Designing a nanobody against an HTH cro/C1-type domain-containing protein

The site on this HTH cro/C1-type domain-containing protein posed a mixed chemical problem: aromatic and aliphatic side chains lay among many acidic ones. Covering nonpolar surface is generally favorable, but taking water away from a carboxylate is costly unless a hydrogen bond or an opposite charge compensates.

Target sequence: MAIKTERWDAAEFLNDEEDIRLYLEAAFEDGEPAIIRAALNDVARARGMTALAKETGLSREALYKALGENGNPTLDTLVKLTRALGVRLSIAA

Starting nanobody (VHH): QVQLQESGGGLVQAGGSLRLSCTTSGRTSSIAAVSWFRQAPGEEREFVGAIARSGKSTDYADSVKGRFTISRDNAKNTFYLQMNSLKTEDTAVYYCAAARIFLGRSESSFDYWGQGTQVTVSS

Predicted complex (target, then binder):
């Protein structure tokens, strides 16, 4: 629902690895799939979609679709993506 | 649920300084950013600045850039707005707000809000 003139490009706000890690941690702590997807999209764009596609072995189009509005990435996609972003999924009590 | 509480508002002379605090509690680990907004009488609420959860990445409105600084103390779950070189046009109620993701500078981008603290800058 955001209009273009109100939207940051979050990629410009994510300037180092600690920002990226903490942003993803907040999204996964929230737990809502739409929030998680949005945060992964922001981080992927900050890192560069083309470079990330090469690193994961996924097409750029597949990444945009998986992380876009109404996307539903597979478990394999999620694992490949998070590893390429320099993080690992884990379970907290 | 996240609760936000501002403090530190008051009366200050033009050219002076004031530091506002925003204490966060509740499920604060799900917050990606904290922002400050302000609203002068008869005006719409205006974005002042934001800081990412890491405390390293910040964004400021042009009207306050160079004069205001946002910082964080995660050990206390407290965010600060340091306001220097204050002008009478900085008079407003200041609000802190928190967002789960970075959507933008609009107040609709923020999920949780404090009650506000009054800052009055006299000439």
């Amino acid at each position: 629902m955001a209009i273009k003139t109100e939207r940051w490009d979050a990629a410009e706000f994510l300037n180092d690895e600690e920002d990226i890690r903490l942003y993803l941690e907040a999204a996964f702590e929230d737990g809502e799939p739409a929030i998680i997807r949005a945060a992964l999209n922001d981080v992927a764009r900050a890192r560069g979609m083309t470079a990330l596609a090469k690193e994961t072995g996924l097409s750029r189009e597949a990444l945009y679709k998986a992380l876009g509005e109404n996307g539903n990435p597979t478990l394999d996609t999620l694992v490949k993506l998070t590893r390429a972003l320099g993080v690992r999924l884990s379970i907290a009590a | 649920q996240v609760q936000l509480q501002e403090s530190g508002g008051g009366l200050v002379q033009a050219g002076g300084s004031l530091r506002l605090s925003c204490t966060t509690s509740g499920r604060t680990s799900s917050i990606a950013a904290v922002s400050w907004f302000r609203q002068a009488p008869g005006e719409e609420r205006e974005f002042v600045g934001a800081i990412a959860r890491s405390g390293k990445s910040t964004d400021y409105a042009d009207s306050v850039k160079g004069r205001f600084t946002i910082s964080r103390d995660n050990a206390k779950n407290t965010f600060y707005l340091q306001m220097n070189s204050l002008k009478t046009e900085d008079t407003a109620v200041y609000y802190c707000a928190a967002a789960r993701i970075f959507l933008g500078r609009s107040e609709s981008s923020f999920d949780y809000w404090g009650q506000g603290t009054q800052v009055t800058v006299s000439s």

Every complex described here was modeled, and every outcome predicted from those models rather than measured. Residues are numbered sequentially along each chain, not by an antibody scheme.

Initially, all three binding loops (CDRs) met the target. CDR1 lay against target Tyr23, Glu29 and Asp30, CDR2 against target Trp8 and the stretch from Phe13 to Asp19, and CDR3 across the aromatic residues and target Ile35. Each trial mutated the best nanobody so far, called the reference.

Trial 1. The mutations p.Asp59Gly + p.Leu103His replaced a CDR2 aspartate that hydrogen-bonded to target Trp8 and rested on Phe13, and a CDR3 leucine that grazed target Arg7 and Trp8. Predicted binding was essentially unchanged, and the starting design remained the reference. Both new residues only brushed target Trp8, while binder Arg105 gained contact with target Arg7. The aspartate's hydrogen bond was perhaps dispensable, or its loss was offset.

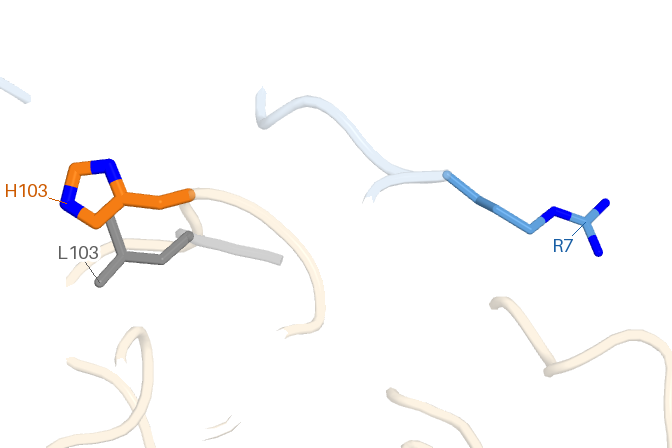
The p.Leu103His mutation beside target Arg7, with the old side chain gray, the new one orange and the target blue. Only one of the repeated predictions is pictured each time, with dashes for its possible hydrogen bonds; a bond that most other predictions lack is treated as absent in the text.

Trial 2. In p.Ser30Leu + p.Ile101Gly, the original CDR1 serine lay against target Glu29 and Asp30, and the CDR3 isoleucine against target Tyr23 and Ile35. The variant ranked worse and could not be placed reliably on the target. Glycine may have removed useful nonpolar packing, or leucine may have suited its acidic neighbors poorly.

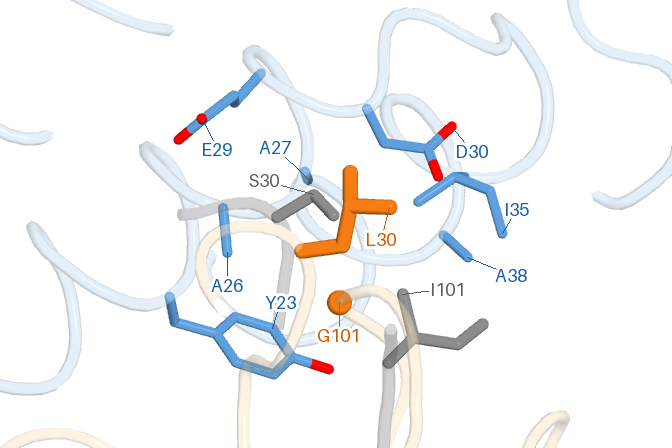
The p.Ser30Leu + p.Ile101Gly pair with target Tyr23, Glu29, Asp30 and Ile35.

Trial 3. CDR3 Arg100, changed by p.Arg100Tyr, had formed a salt bridge with target Asp30 and leaned on Ile35. Predicted binding was weaker, with no dependable arrangement of the complex. Arginine offers a hydrocarbon stem and a positive tip, and tyrosine probably could not replace that combination.

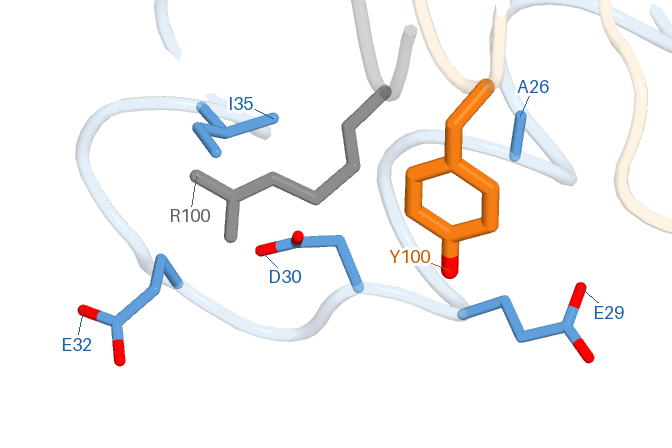
The p.Arg100Tyr mutation among target Glu29, Asp30, Glu32 and Ile35.

Trial 4. Two CDR2 neighbors changed in p.Lys56Asn + p.Ser57His. The lysine had paired with target Asp16 and Glu18, while the serine had hydrogen-bonded to target Asn15, Asp19 and the Phe13 backbone. This design ranked worse, and its placement was uncertain. Losing a positive charge beside two carboxylates was a plausible cause, although histidine could also have disturbed the polar network.

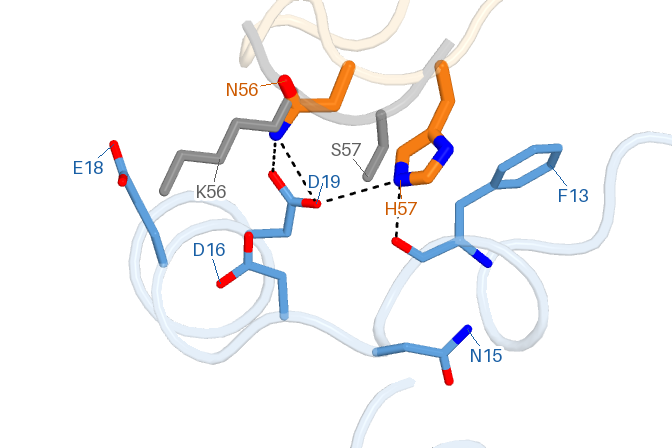
The p.Lys56Asn + p.Ser57His pair with target Phe13, Asn15, Asp16, Glu18 and Asp19.

Trial 5. The mutation p.Ser30Arg altered only the CDR1 serine lying against target Glu29 and Asp30. Predicted binding weakened, and no trustworthy contacts emerged. Nearby acids evidently did not guarantee a benefit from positive charge. Limited room would fit both this result and the earlier variant containing leucine here.

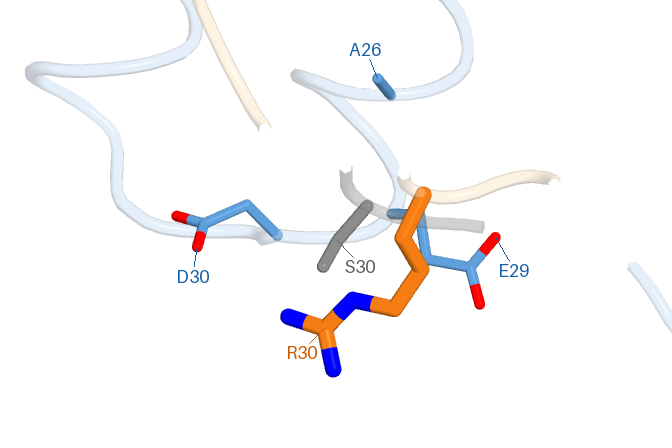
The p.Ser30Arg mutation near target Ala26, Glu29 and Asp30.

Trial 6. With p.Ser29Met + p.Ser54Leu, nonpolar residues replaced a CDR1 serine hydrogen-bonded to target Glu29 and a CDR2 serine hydrogen-bonded to target Asp19. The pair ranked worse, leaving the binding geometry unresolved. Either mutation may have crowded a carboxylate while depriving it of a hydroxyl partner.

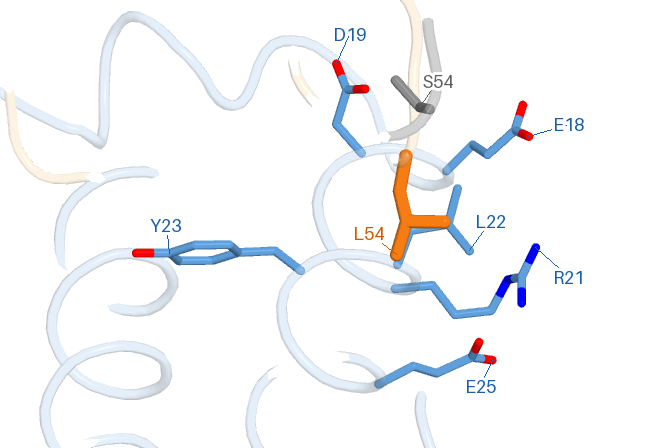
The p.Ser54Leu mutation, overlaid on the earlier design's pose, near target Asp19, Arg21 and Leu22.

Trial 7. The mutation p.Ala33Val enlarged a CDR1 residue that had no consistent contact with the target. Predicted binding was stronger, and this design became the reference. Valine made no steady contact either, but binder Ile101 traded target Ile35 for Ala38 and Ala39, and binder Arg27 lost its salt bridge to target Glu29. The benefit was probably indirect, perhaps through the way the loops packed together.

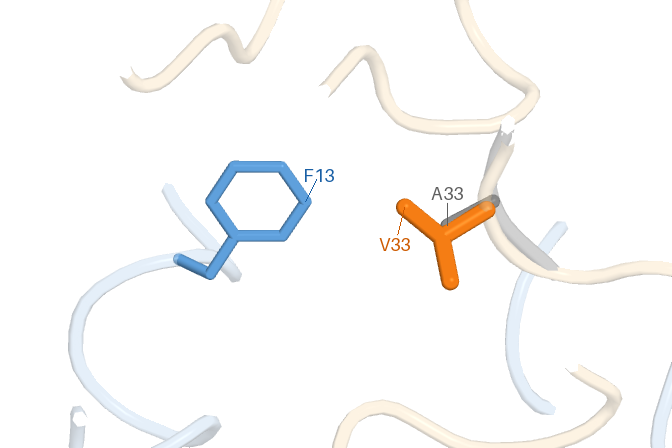
The p.Ala33Val mutation shown with target Phe13.

Trial 8. In the new reference, CDR3 Arg100 still paired with target Asp30 and touched Ile35 when p.Arg100Trp replaced it. The variant ranked far worse and had no credible docked arrangement. As with tyrosine, a neutral, rigid ring seemed a poor substitute for a flexible cation.

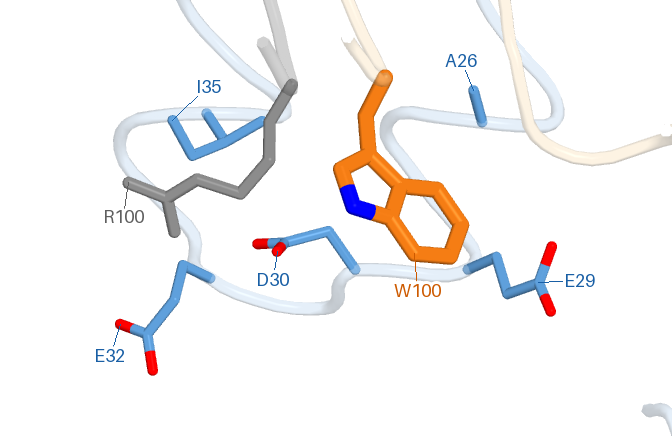
The p.Arg100Trp mutation among target Glu29, Asp30, Glu32 and Ile35.

Trial 9. The pair p.Ala32Pro + p.Arg105Leu changed a CDR1 alanine resting on target Tyr23 and a CDR3 arginine that lay on target Trp8 and formed a salt bridge with Glu6. Predicted binding was much weaker, and the interface could not be modeled with confidence. Proline may have distorted its loop, and leucine could not preserve the charge pair, but their effects were not separated.

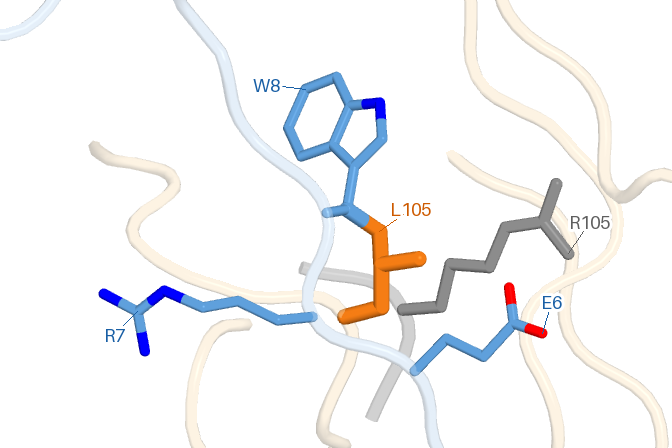
The p.Arg105Leu mutation beside target Glu6, Arg7 and Trp8.

Trial 10. Before p.Ser57Tyr + p.Leu103Glu, the CDR2 serine touched target Phe13 and hydrogen-bonded to Asn15, while the CDR3 leucine scarcely reached target Trp8. The variant ranked better, and both mutations joined Val33 in the reference. Binder Tyr57 kept the serine's contacts and added a hydrogen bond to target Asp19. Binder Glu103 formed a salt bridge with target Arg7 and a backbone-to-backbone hydrogen bond with Trp8. Target Asp19 also gained a salt bridge from binder Lys56 but lost its hydrogen bond to binder Ser54. Better polar pairing may explain the gain, though neither mutation could be credited alone.

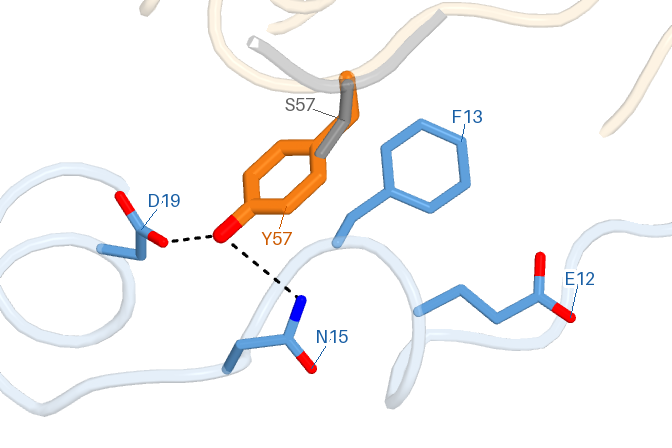
The p.Ser57Tyr mutation with target Glu12, Phe13, Asn15 and Asp19, the earlier binder overlaid on the variant's pose.

Trial 11. The mutation p.Phe102Leu removed a CDR3 ring nestled against target Phe13 and Tyr23. The ranking hardly moved, so the reference kept phenylalanine. Leucine preserved both contacts and the hydrogen bond from its own backbone to target Tyr23, suggesting that nonpolar bulk mattered more here than aromaticity.

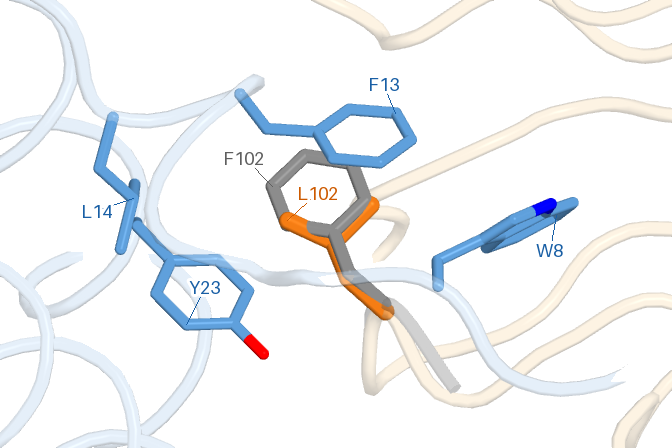
The p.Phe102Leu mutation among target Trp8, Phe13, Leu14 and Tyr23.

Trial 12. CDR1 Ile31 had no persistent target contact before p.Ile31Tyr. Predicted binding strengthened, and the tyrosine was carried into the reference. It only grazed target Ala26, but binder Arg53 gained a salt bridge to target Glu25 and a hydrogen bond to the Leu22 backbone. Meanwhile, binder Arg100 lost a salt bridge to target Glu32. The tyrosine may have helped by reseating neighboring loops.

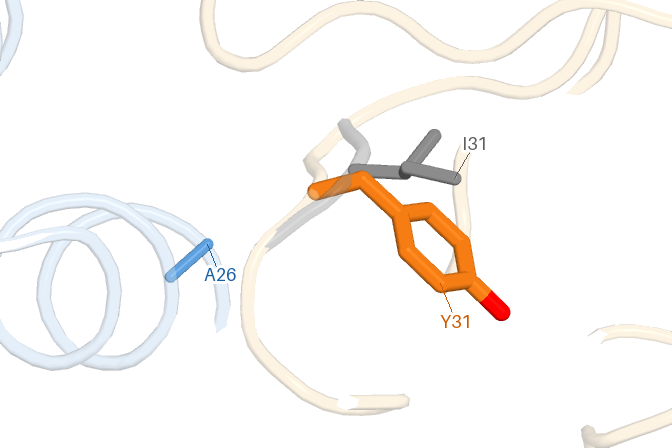
The p.Ile31Tyr mutation beside target Ala26.

Trial 13. The charge reversal p.Glu103Arg affected a CDR3 residue whose only steady contact by then was its backbone hydrogen bond to target Trp8. The design ranked worse. That bond survived, and binder Phe102 even gained contact with target Trp8, so the contacts did not explain the decline. Repulsion from target Arg7 was one possibility.

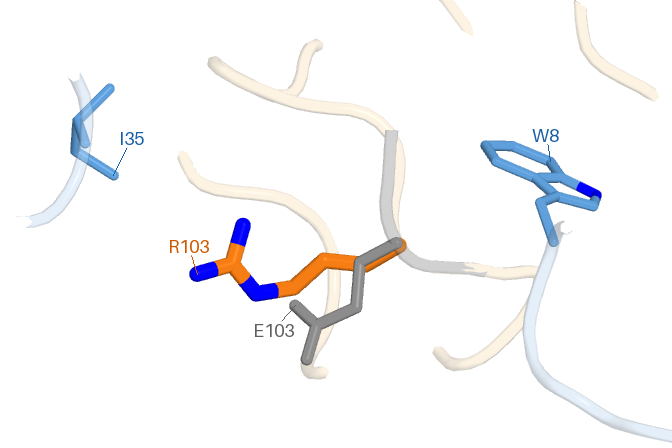
The p.Glu103Arg mutation with target Trp8 and Ile35.

Trial 14. The mutation p.Arg100Tyr recurred in the current reference, where the CDR3 arginine still formed a salt bridge with target Asp30 and lay against Ile35. This time predicted binding was far weaker, again without a reliable pose. The intervening mutations had apparently not relieved the need for arginine.

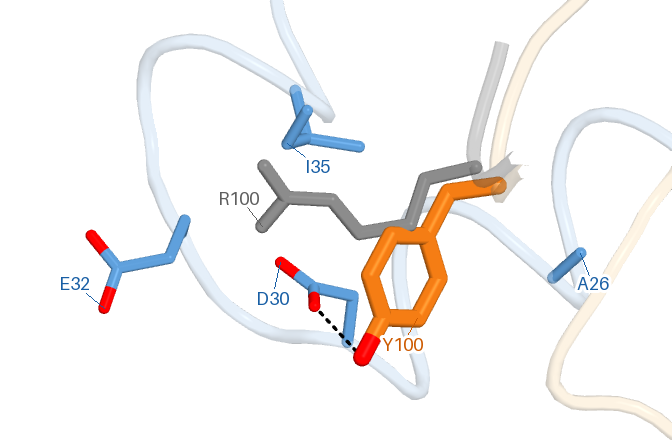
The p.Arg100Tyr mutation near target Ala26, Asp30, Glu32 and Ile35.

Trial 15. With p.Gly104Asn, a side chain was added to a CDR3 position that had lightly touched target Glu6, Arg7 and Trp8. The variant ranked worse. Asparagine reached target Thr5, but among other shifts, binder Tyr57 lost its hydrogen bonds to target Asn15 and Asp19. Glycine may have allowed a loop shape that suited the wider interface.

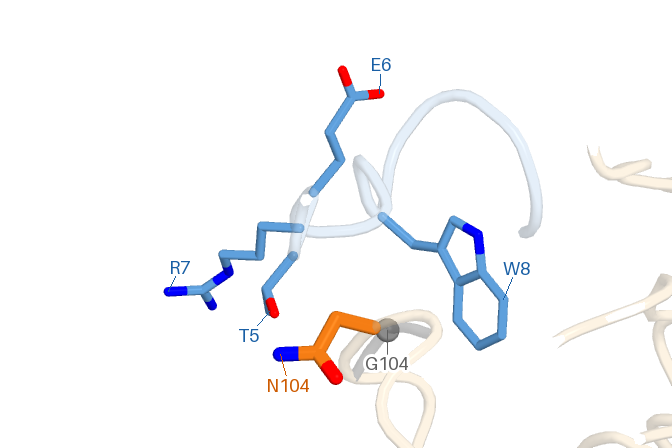
The p.Gly104Asn mutation alongside target Thr5, Glu6, Arg7 and Trp8.

Trial 16. The mutations p.Ser54Ile + p.Glu103Tyr replaced a CDR2 serine in glancing contact with target Asp19 and Leu22, and the CDR3 glutamate whose backbone bonded to target Trp8. Much weaker predicted binding followed, with no clear placement of the nanobody. Added bulk at the first position or lost negative charge at the second could have contributed.

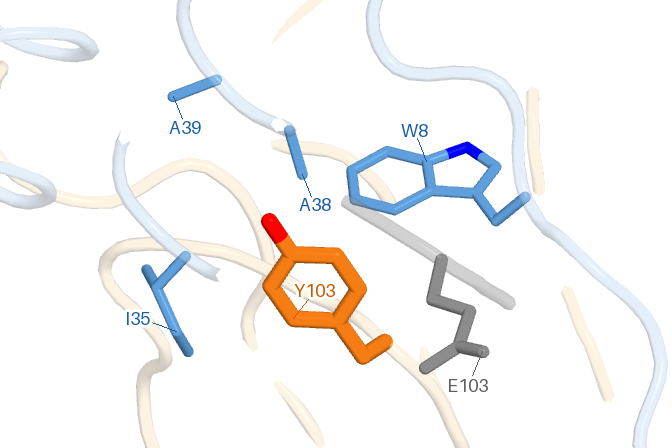
The p.Glu103Tyr mutation with target Trp8, Ile35, Ala38 and Ala39.

Trial 17. Both mutations in p.Phe102Met + p.Gly104Phe lay in CDR3. The phenylalanine had contacted target Ala10, Phe13, Leu14 and Tyr23, while the glycine skimmed target Glu6 through Trp8. This design ranked far worse, and its contacts could not be assigned reliably. The earlier single mutations cast more suspicion on replacing glycine, although methionine was never tested alone.

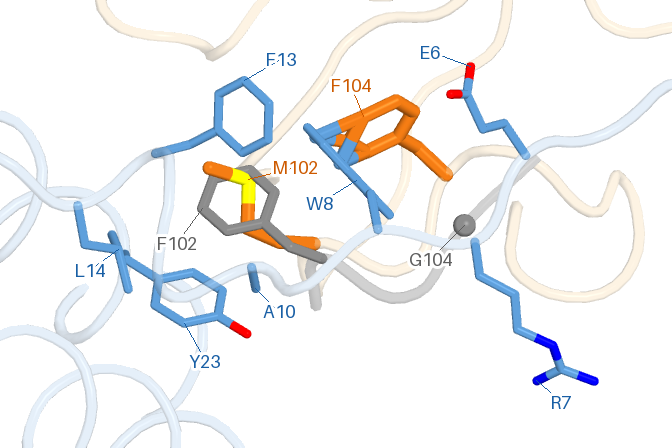
The p.Phe102Met + p.Gly104Phe pair with target Glu6, Arg7, Trp8, Phe13 and Tyr23.

Trial 18. In p.Ser54Arg, a long cation replaced the CDR2 serine that just reached target Asp19 and Leu22. Predicted binding was far weaker. The arginine lay against target Leu22 but close to the positive charge of target Arg21. Binder Arg53 lost its bonds to target Leu22 and Glu25, and binder Lys56 its salt bridge to target Glu18. Crowding, compounded here by repulsion, would fit all the larger residues tried at this position.

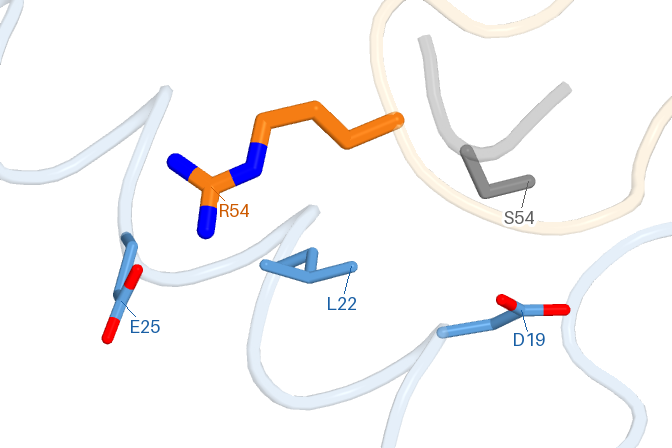
The p.Ser54Arg mutation near target Asp19, Leu22 and Glu25.

The best design was the reference established in trial 12, carrying p.Ile31Tyr + p.Ala33Val + p.Ser57Tyr + p.Leu103Glu. It ranked far better than the start, and its interface was predicted with confidence.

Final sequence: QVQLQESGGGLVQAGGSLRLSCTTSGRTSSYAVVSWFRQAPGEEREFVGAIARSGKYTDYADSVKGRFTISRDNAKNTFYLQMNSLKTEDTAVYYCAAARIFEGRSESSFDYWGQGTQVTVSS

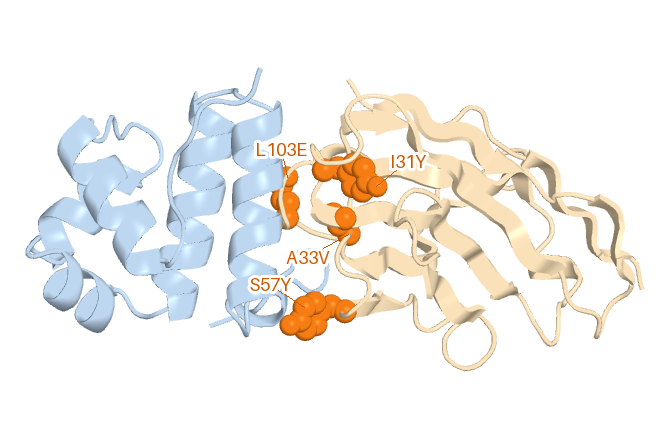
The whole final complex, with the target pale blue, the binder pale orange and side chains differing from the start as orange spheres.

Overall, the predictions favored nonpolar cover for the target's aromatic residues, bordered by well-placed charges. Binder Ile101 and Phe102 together covered target Phe13, Tyr23 and nearby aliphatic residues, with leucine serving about equally at 102. Binder Val33, Phe47, Ala50, Arg105 and Phe110 surrounded target Trp8 in the final model, while binder Glu103 and Arg105 made backbone hydrogen bonds to target Trp8 and Glu6.

Among the charges, the clearest preference was for binder Arg100 opposite target Asp30. Binder Lys56 met target Asp16, Glu18 and Asp19, and binder Arg53 met target Glu25. The predictions also favored binder Tyr57 and Glu103 as a pair, and Tyr31 and Val33 individually, the latter two probably for shaping the loops.

The predictions argued against aromatic replacements at binder position 100, arginine at 103, and larger residues in place of Ser30, Ser54 or Gly104. Even on this acidic target, every added arginine weakened predicted binding, suggesting that positive charge helped only where it had both room and a suitable partner.